The target was a type II toxin-antitoxin system RelE/ParE family toxin from unclassified Chloroflexota.

Target sequence (residues named without a prefix): MYEINLSKKVEKELKNLRRSQPKHASQVKEKIDSLAYNPRSQDSKKVITRPEYLRVDSGEYRIFYKVFDNRKEIEIYRVDPRKDAFRW

Starting antibody Fv (heavy chain H: and light chain L:, each numbered sequentially): VH: QVQLQQSGAELVKPGASVKLSCKASGYTDEYDAFQWVKQRPGQGLEWIGEIFPDDGETNYNQKFKGKATLTVDTSSSTAYMQLSSLTSEDSAVYYCANYLPSRSYWGQGTTLTVSS VL: DVVMTQTPLSLPVSLGDQASISCRSSQSLLNSFGSSKLHWYLQKPGQSPKLLIYKASKRESGVPDRFSGSGSGTDFTLKISRVEAEDLGVYFCSQSLEDDYTFGGGTKLEIK

The predicted pose of the binder on its target:
């Protein structure tokens, strides 16, 4: 089971989402939590321009993360609306 | 590897303003909020505030509202802090930092001396 | 604002001694993922702070295993099992749970 680490940016994004769209925030949090058990799920894809990073979707949101197998940690770097998740 | 390079030492007169810079190199899309920290000689660390480079949103320590103004130029990966109405109490080393989830990067610090 | 109280302010040691530094927060530092947002830094003379321990107990890469962090919620401890000369300097705890970051007042680890 991998430990989840959030960047300050992601903490801010989730806090804001909890205020404005609490159902979506709950779904995103559940998706992030699921990565602890399966960091490379079937819906996980490499970021084309930065293949050391992975992405998964939770509804209208895309989660960008990196897996550290040696210390069993996951670092979540971005959670964007899919319409805005355009570059890395 | 992320590196933070800060601008050089400043000697300024009371009442003036100064603008300090912090340039990030390396993987710019990994940068989290730029943090600014004050350290007076022989004293501890005071958090001044932060700026998120993606949207320019800021949070300030209430003590530094009106004293510090944070900006960022995303095209150059450079954060700025302007300090206004300088007094001798503003003489300190100022650090920029970027806290990633399991790592932190600190600049080398900029010494500001406010002297009449 | 989260207040961080760090003790002792000065900790004189002999090389090879065990050292213990305490940090207390005015409120719980546990986030919604169950992680304590408490970190430890070492600042050597003339240098910027360097991260040692993140999330109360995790060593940053390259930090020797003689450094250990423990605690949860509001009470945290940094231990150094056998102090070496390179460990001397000022130790700060910090919290990153709220919008404001705050630091403990520092503990100077110095030779008796």
């Amino acid at each position: 089971m991998y430990e989840i680490n959030l960047s300050k940016k992601v903490e801010k994004e989730l806090k804001n989402l909890r205020r404005s769209q609490p159902k979506h925030a709950s779904q995103v949090k559940e998706k992030i939590d699921s990565l602890a058990y399966n960091p490379r799920s079937q819906d996980s894809k490499k970021v084309i321009t930065r293949p050391e990073y992975l992405r998964v979707d939770s509804g209208e949101y895309r989660i960008f993360y990196k897996v550290f197998d040696n210390r069993k940690e996951i670092e979540i770097y971005r959670v964007d609306p899919r319409k805005d998740a355009f570059r890395w | 590897q992320v590196q933070l390079q800060q601008s050089g030492a400043e000697l300024v007169k009371p009442g003036a303003s100064v603008k300090l810079s912090c340039k990030a190199s390396g993987y710019t899309d990994e940068y989290d909020a730029f943090q600014w920290v004050k350290q007076r000689p022989g004293q501890g660390l005071e958090w001044i505030g932060e700026i998120f480079p993606d949207d320019g949103e800021t949070n300030y320590n209430q003590k530094f509202k009106g004293k510090a103004t944070l900006t960022v130029d995303t095209s150059s990966s450079t954060a700025y802090m302007q300090l206004s109405s300088l007094t001798s109490e503003d003489s300190a080393v100022y650090y920029c930092a970027n806290y990633l989830p399991s790592r932190s990067y600190w600049g080398q610090g900029t010494t500001l001396t406010v002297s009449s | 604002d989260v207040v961080m109280t760090q003790t002792p302010l000065s900790l004189p040691v002999s090389l090879g001694d065990q050292a213990s530094i305490s940090c207390r927060s005015s409120q719980s530092l546990l986030n919604s993922f169950g992680s304590s947002k408490l970190h430890w830094y070492l600042q050597k003379p003339g240098q910027s702070p360097k991260l040692l321990i993140y999330k109360a107990s995790k060593r940053e890469s390259g930090v020797p295993d003689r450094f250990s962090g423990s605690g949860s919620g509001t009470d945290f401890t940094l231990k150094i099992s056998r102090v070496e000369a390179e460990d001397l300097g000022v130790y700060f705890c910090s919290q990153s749970l709220e919008d404001d970051y705050t630091f403990g007042g520092g503990t100077k680890l110095e030779i008796k």

All structures and outcomes described here came from computational predictions of the complex and its interface, not from measurements.

The first candidate, H:D32A/H:R103D, was computed to be strongly unfavorable relative to the starting Fv. H:D32 had rested against S7 and K8 and hydrogen-bonded to the backbone of K8 and K9. H:R103, although near the positive R71, had formed a salt bridge with E75 and a hydrogen bond to Y77. The candidate could not be placed reliably on the target, perhaps because alanine lacked the hydrogen-bonding group and aspartate would repel E75. The starting Fv remained the parent sequence.

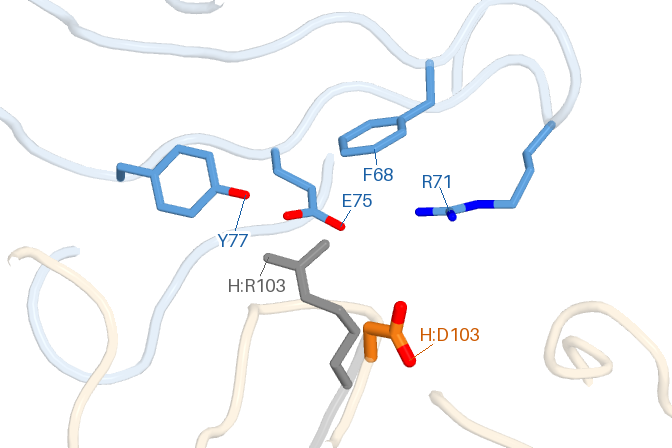
H:R103D is shown with R71, E75 and Y77, with the old side chain in gray, the new one in orange and target residues in blue. The close-ups each come from a single predicted structure, whose polar contacts are dashed; the text goes by what most predictions agree on, which may be fewer bonds.

With L:F33G/L:Y54S, predicted binding was weaker. The L:F33 ring had lain against L6, L14 and K29, and the framework residue L:Y54 had hydrogen-bonded to E73. Neither small replacement kept a steady contact, so the pair probably cost both nonpolar burial and a polar link. It was discarded.

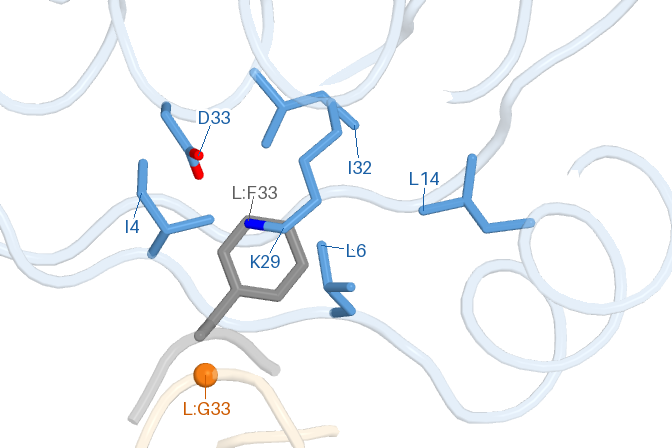
L:F33G is shown among target residues I4, L6, L14, K29 and I32.

H:F52Q/H:D54Q left the modelled interaction about the same. H:F52 had covered K8, K9 and K12, and H:D54 had paired with K9, whereas both glutamines only grazed K9. Relief of repulsion between H:D54 and E13, along with a new contact between H:R103 and F68, may have offset the losses. The parent sequence was kept.

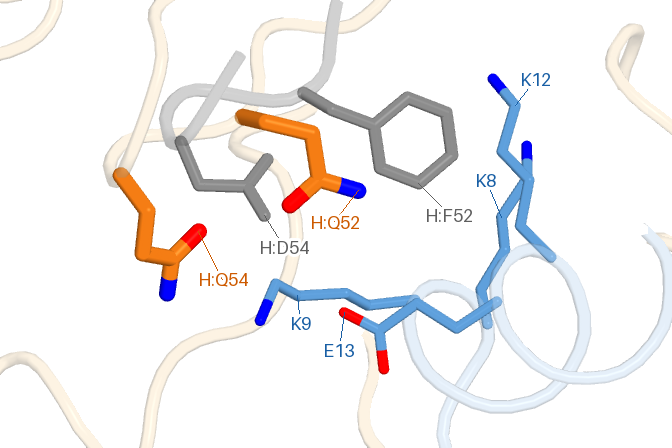
H:F52Q/H:D54Q is shown beside K8, K9, K12 and E13.

The next candidate, H:F52S/L:K55R/L:E98K/L:D99G, was expected to reduce affinity greatly. L:R55 retained the salt bridge to E3 and added one to E73, and the L:G99 backbone bonded to K8. However, H:S52 lost the packing against the lysines, and two acids near K8 were gone, one replaced by a positive charge. This may have suited the basic surface poorly. The binder also shifted, separating H:D29 from W88, breaking its salt bridge to R50 and costing H:E30 its bond to Y53. None of the changes was retained.

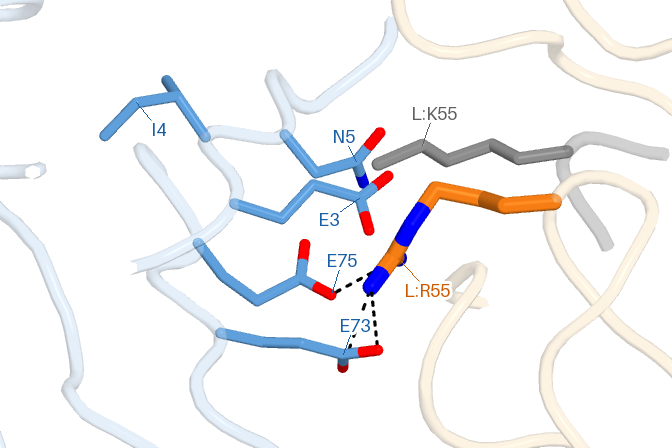
L:K55R is shown with E3, N5 and E73.

The modelled interaction got stronger with L:S35N/L:K58R. L:S35 had made no lasting contact, but the longer asparagine hydrogen-bonded to the backbone of I4. L:K58 had engaged only E3, whereas arginine bridged E3 and E73 and bonded to the backbone of R71, as its broad guanidinium group allows. L:K55 also gained a salt bridge to E73. Either change could have contributed, and the candidate became the parent sequence.

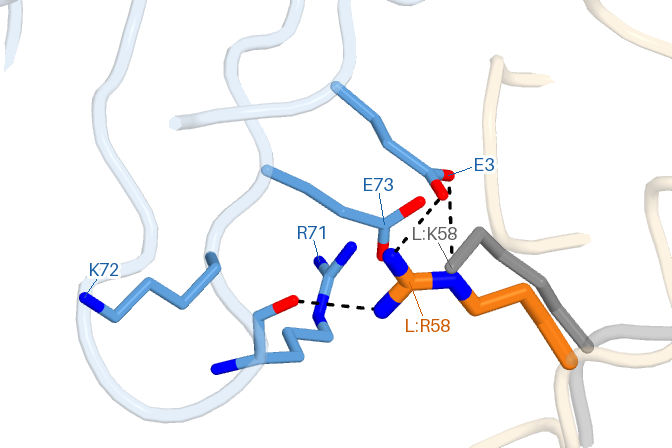
L:K58R is shown with E3, R71 and E73.

H:Y27W/H:D29E/H:E30L/H:E57F was computed to be roughly neutral. H:W27 exchanged a hydrogen bond to E52 for packing against V47, R50 and Y53, and H:E29 paired with R87 instead of R50. H:L30 still touched Y53 and Y77 but gave up polar links to Y53 and K66, while H:F57 lay against K12 without the former salt bridge. Gains and losses apparently cancelled, and the changes were not adopted.

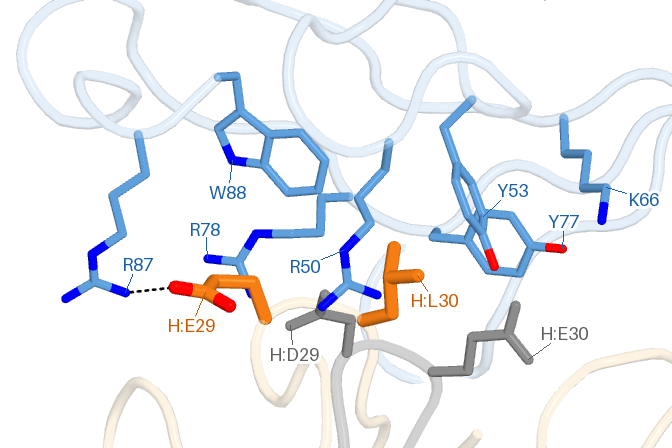
H:D29E/H:E30L is shown among R50, Y53, K66, Y77, R87 and W88.

Predicted binding was stronger for H:A33V/H:F52L/H:L100H/H:P101F. H:P101 had touched N5, S7 and E75, and phenylalanine extended this footprint to L6, I76 and Y77. H:V33 gained contact with K8, H:L52 kept only K8 among the lysines, and H:H100 brushed E75 and Y77. Nearby, H:Y31 engaged Y77 and R78 as H:D29 released R50. Fuller coverage of the target's strands was a plausible reason for the gain, though no change was tested alone. All four entered the parent sequence.

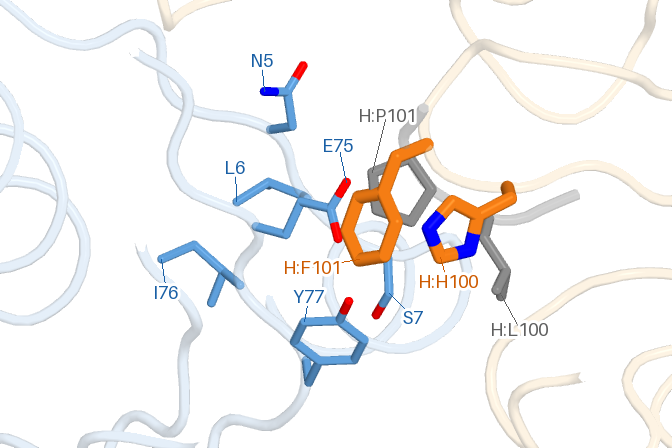
H:L100H/H:P101F is shown with N5, L6, S7, E75, I76 and Y77.

H:E30N/H:F101N made the modelled interaction much weaker. H:N30 lost the salt bridge that glutamate had made with R50, and H:N101 reached only N5 on the broad surface that the ring had covered. A small polar amide was probably a poor substitute there, although the lost charge may also have mattered. The parent sequence stood.

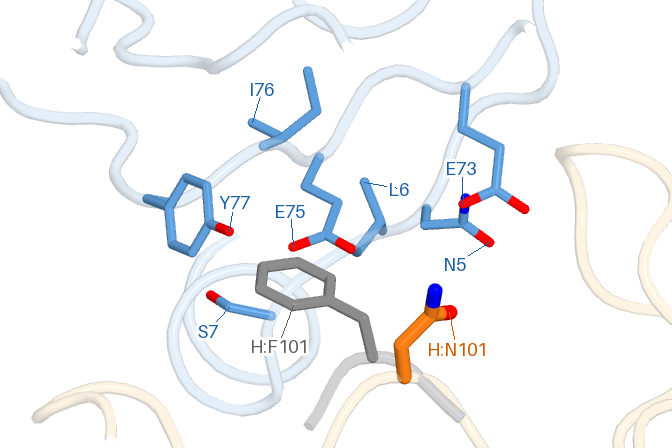
H:F101N is shown with N5, L6, S7, E75 and Y77.

For L:K37S/L:R58G, a large reduction in affinity was expected. Serine removed the salt bridge from L:K37 to E11, and glycine erased the network linking L:R58 to E3, E73 and R71. New bonds from H:Y99 to E11 and H:R103 to E73 did not compensate, suggesting that the light chain needed positive charges opposite these acids. The candidate was set aside.

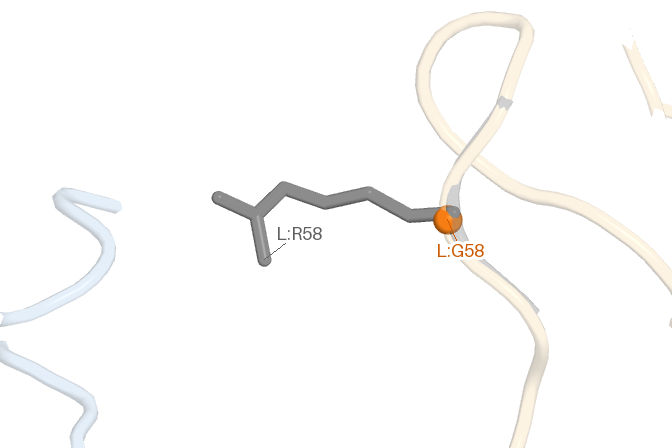
L:R58G is shown with the parent binder laid onto the new pose, with no target residue near enough to draw.

Predicted binding was essentially unchanged by H:E50Q/H:D54Y. The two acids had formed salt bridges with K8 and K9, respectively. Glutamine merely skimmed K8, while tyrosine leaned against K9. Because lysine has a long hydrocarbon stem, ring packing may have replaced some of the lost attraction. Neither change was carried forward.

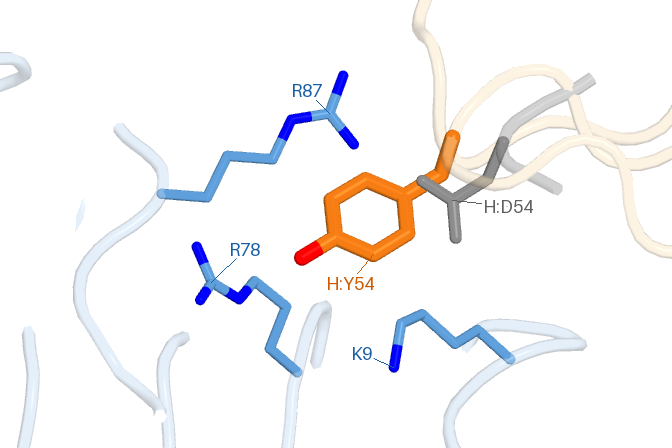
H:D54Y is shown with K9, R78 and R87.

The candidate H:F101P/L:S32F was computed to be unfavorable. The restored proline touched just N5 and L6, giving up S7 and the strand from E75 to Y77. L:F32 traded a backbone hydrogen bond to K29 for packing against R18, A25 and K29, and L:N35 lost its bond to I4. The new ring apparently could not repay these losses, so the parent sequence was retained.

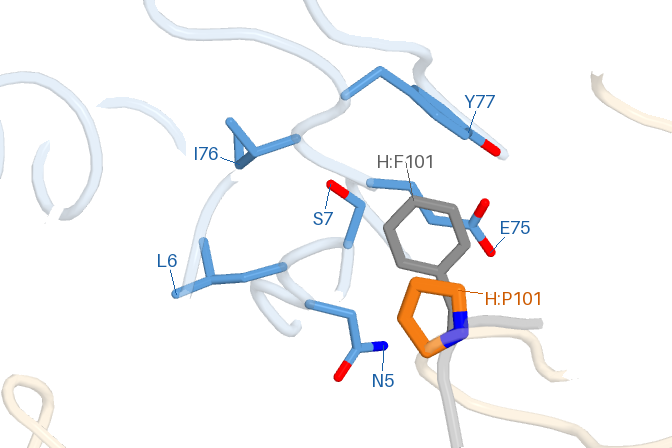
H:F101P is shown beside N5, L6, S7, E75, I76 and Y77.

With H:E50V/H:D55G/L:F33L/L:R58H, predicted binding was far weaker. H:V50 lost the salt bridge to K8, and L:L33 held I4, L6 and I32 but no longer K29 or D33. L:H58, shorter than arginine and usually uncharged, scarcely reached E3. Position H:55 had no steady contact before or after. The binder shifted, probably under the combined losses, and the changes were dropped.

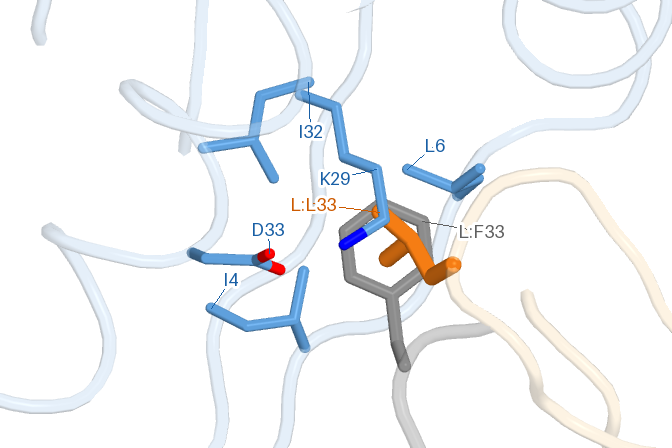
L:F33L is shown among I4, L6, K29, I32 and D33.

H:Y31F/L:E98D was expected to leave affinity about where it was. Phenylalanine kept the packing against Y77, R78 and W88 but lost contact with K9 and the hydrogen bonds to R78 and W88. The shorter L:D98 gave up a salt bridge to K15 and a backbone bond to K8. These polar links seemed to add little net benefit, and the parent sequence stayed in place.

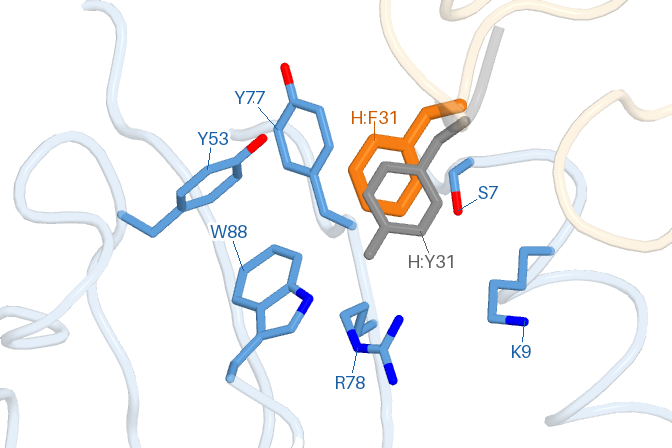
H:Y31F is shown with K9, Y77, R78 and W88.

The modelled interaction got much weaker with H:E50Q/L:R58D. H:Q50 no longer held K8, L:D58 lost E3, E73 and R71, and the binder moved, loosening H:Y31 from R78 and W88. Since H:E50Q had been tolerated alongside H:D54Y, the likelier cause was the replacement of arginine by an acid opposite two glutamates. The candidate was rejected.

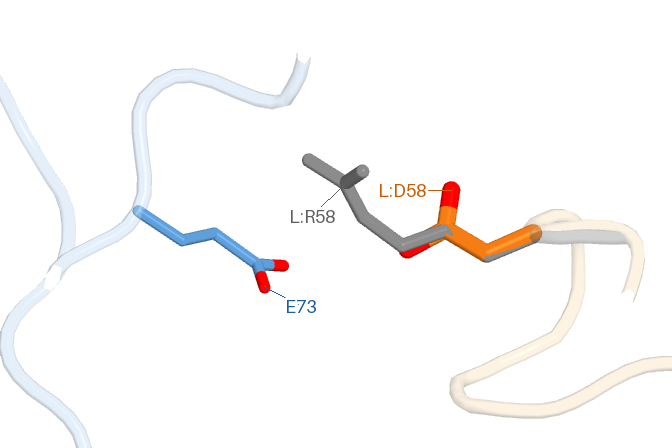
L:R58D is shown near E73, with the parent binder laid onto the new pose.

H:Y31A/L:D100P was expected to enhance affinity. Alanine kept only Y77 from the tyrosine's contacts, and position L:100 had no steady contact in either form, so the changed residues' own contacts did not explain the result. The benefit may have been indirect, since H:D29 gained a salt bridge to K66 and a hydrogen bond to Y77, and H:E30 bonded to Y53. Proline may also have stiffened its loop. Both changes passed into the parent sequence.

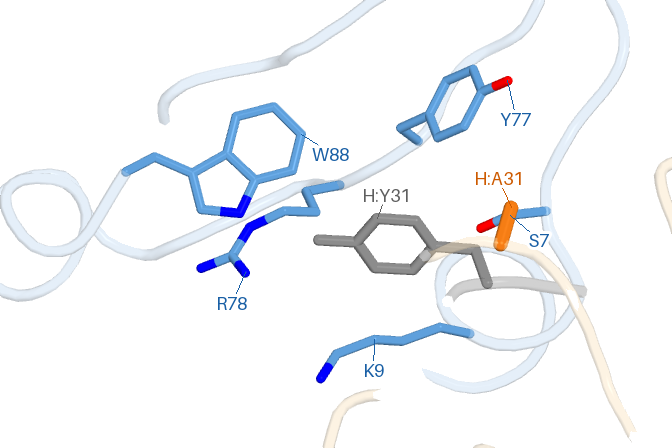
H:Y31A is shown beside K9, Y77, R78 and W88.

Predicted binding weakened with H:R103L/L:S96R. H:R103 had sat near the like-charged R71 and L:S96 had lightly touched E11, while neither replacement made a steady contact. Removing an apparent repulsion might have been expected to help, and the contacts left the outcome unexplained. The pair was not kept.

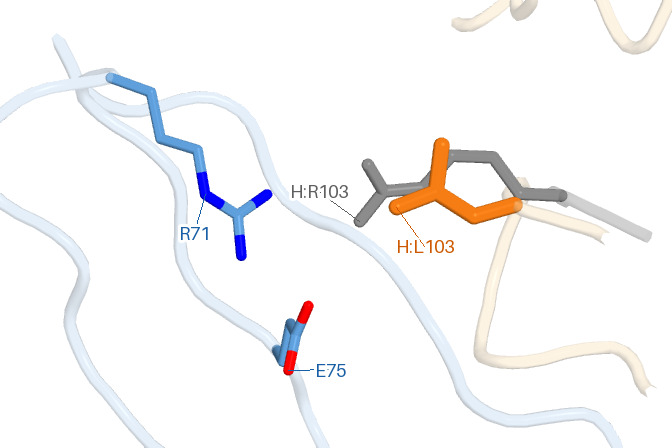
H:R103L is shown with R71 and E75.

H:A31K/L:Y54V/L:D99R/L:Y101Q was computed to be highly unfavorable. L:D99 had formed a salt bridge with K8, and L:Y101 had hydrogen-bonded to the same lysine. Arginine now placed a positive charge beside it, and glutamine lost the bond. H:K31 lay against S7 and Y77, while L:V54 gave up a marginal contact with E73. Disruption around K8 was a reasonable, though unisolated, explanation, and the parent sequence was unchanged.

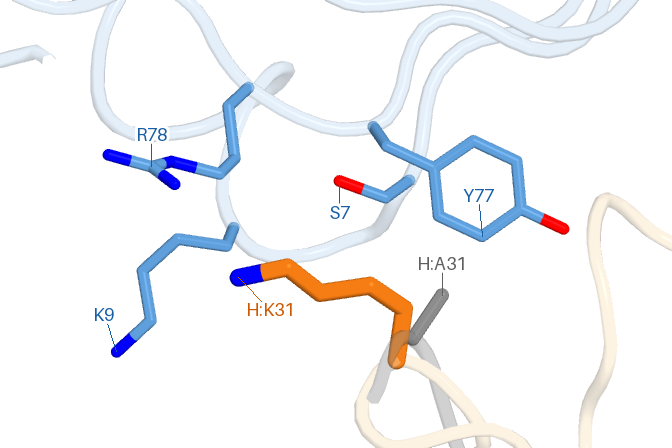
H:A31K is shown with S7, K9, Y77 and R78.

For H:N59Y/H:F101Y/H:R103W/L:K55Y, the modelled interaction was far weaker. In the parent sequence, H:N59 had bonded to K12, H:F101 had spanned the strands, H:R103 had lain near R71, and L:K55 had held E3 and N5. No dependable pose emerged for the candidate, so its contacts could not be read. Crowding by the bulky rings or loss of the lysine's charge may have contributed. These changes were also discarded.

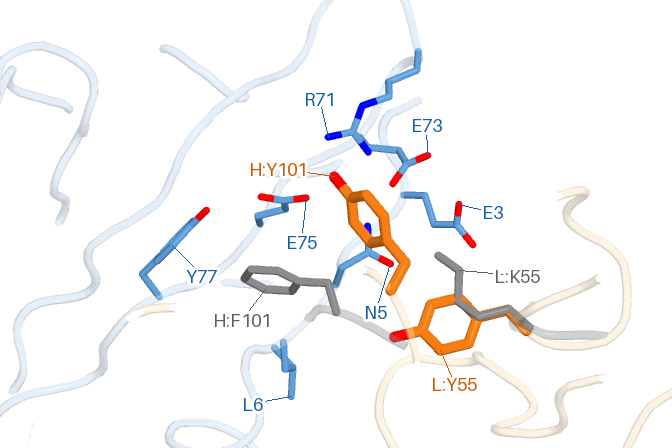
H:F101Y/L:K55Y is shown near E3, N5, L6, E73, E75 and Y77, with the candidate laid onto the parent's pose.

The best design overall carried H:Y31A/H:A33V/H:F52L/H:L100H/H:P101F and L:S35N/L:K58R/L:D100P, and its predicted binding was much stronger than that of the starting Fv.

Final sequence: VH: QVQLQQSGAELVKPGASVKLSCKASGYTDEADVFQWVKQRPGQGLEWIGEILPDDGETNYNQKFKGKATLTVDTSSSTAYMQLSSLTSEDSAVYYCANYHFSRSYWGQGTTLTVSS VL: DVVMTQTPLSLPVSLGDQASISCRSSQSLLNSFGNSKLHWYLQKPGQSPKLLIYKASRRESGVPDRFSGSGSGTDFTLKISRVEAEDLGVYFCSQSLEDPYTFGGGTKLEIK

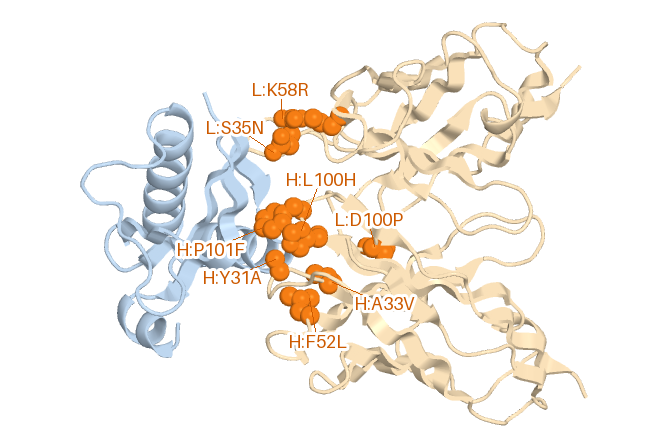
The whole final complex is shown with the target in pale blue, the binder in pale orange and the side chains that differ from the start as orange spheres.

Taken together, the predictions favored two aromatic anchors flanked by complementary charges. Phenylalanine at H:101 covered N5 to S7 and E75 to Y77, while phenylalanine at L:33 sat against the nonpolar I4, L6, L14 and I32. The target's acids suited long, positive side chains, with L:R58 facing E3 and E73, L:K55 facing E3 and L:K37 facing E11. Asparagine at L:35 added a hydrogen bond to the I4 backbone.

The lysine-rich helix suited acids and hydrogen-bond acceptors, especially around K8, where H:E50, L:D99 and L:Y101 converged beside the packing of H:V33. Contacts with K9 and K12 appeared more exchangeable. A small residue at H:31, introduced with proline at L:100, accompanied new polar links from H:D29 and H:E30.

Because every candidate combined changes, these assignments remained inferences. The predictions disfavored candidates that shrank either aromatic anchor, removed or reversed the charge at L:58, placed positive charge near K8, replaced H:R103 or introduced several bulky rings at once around the strands.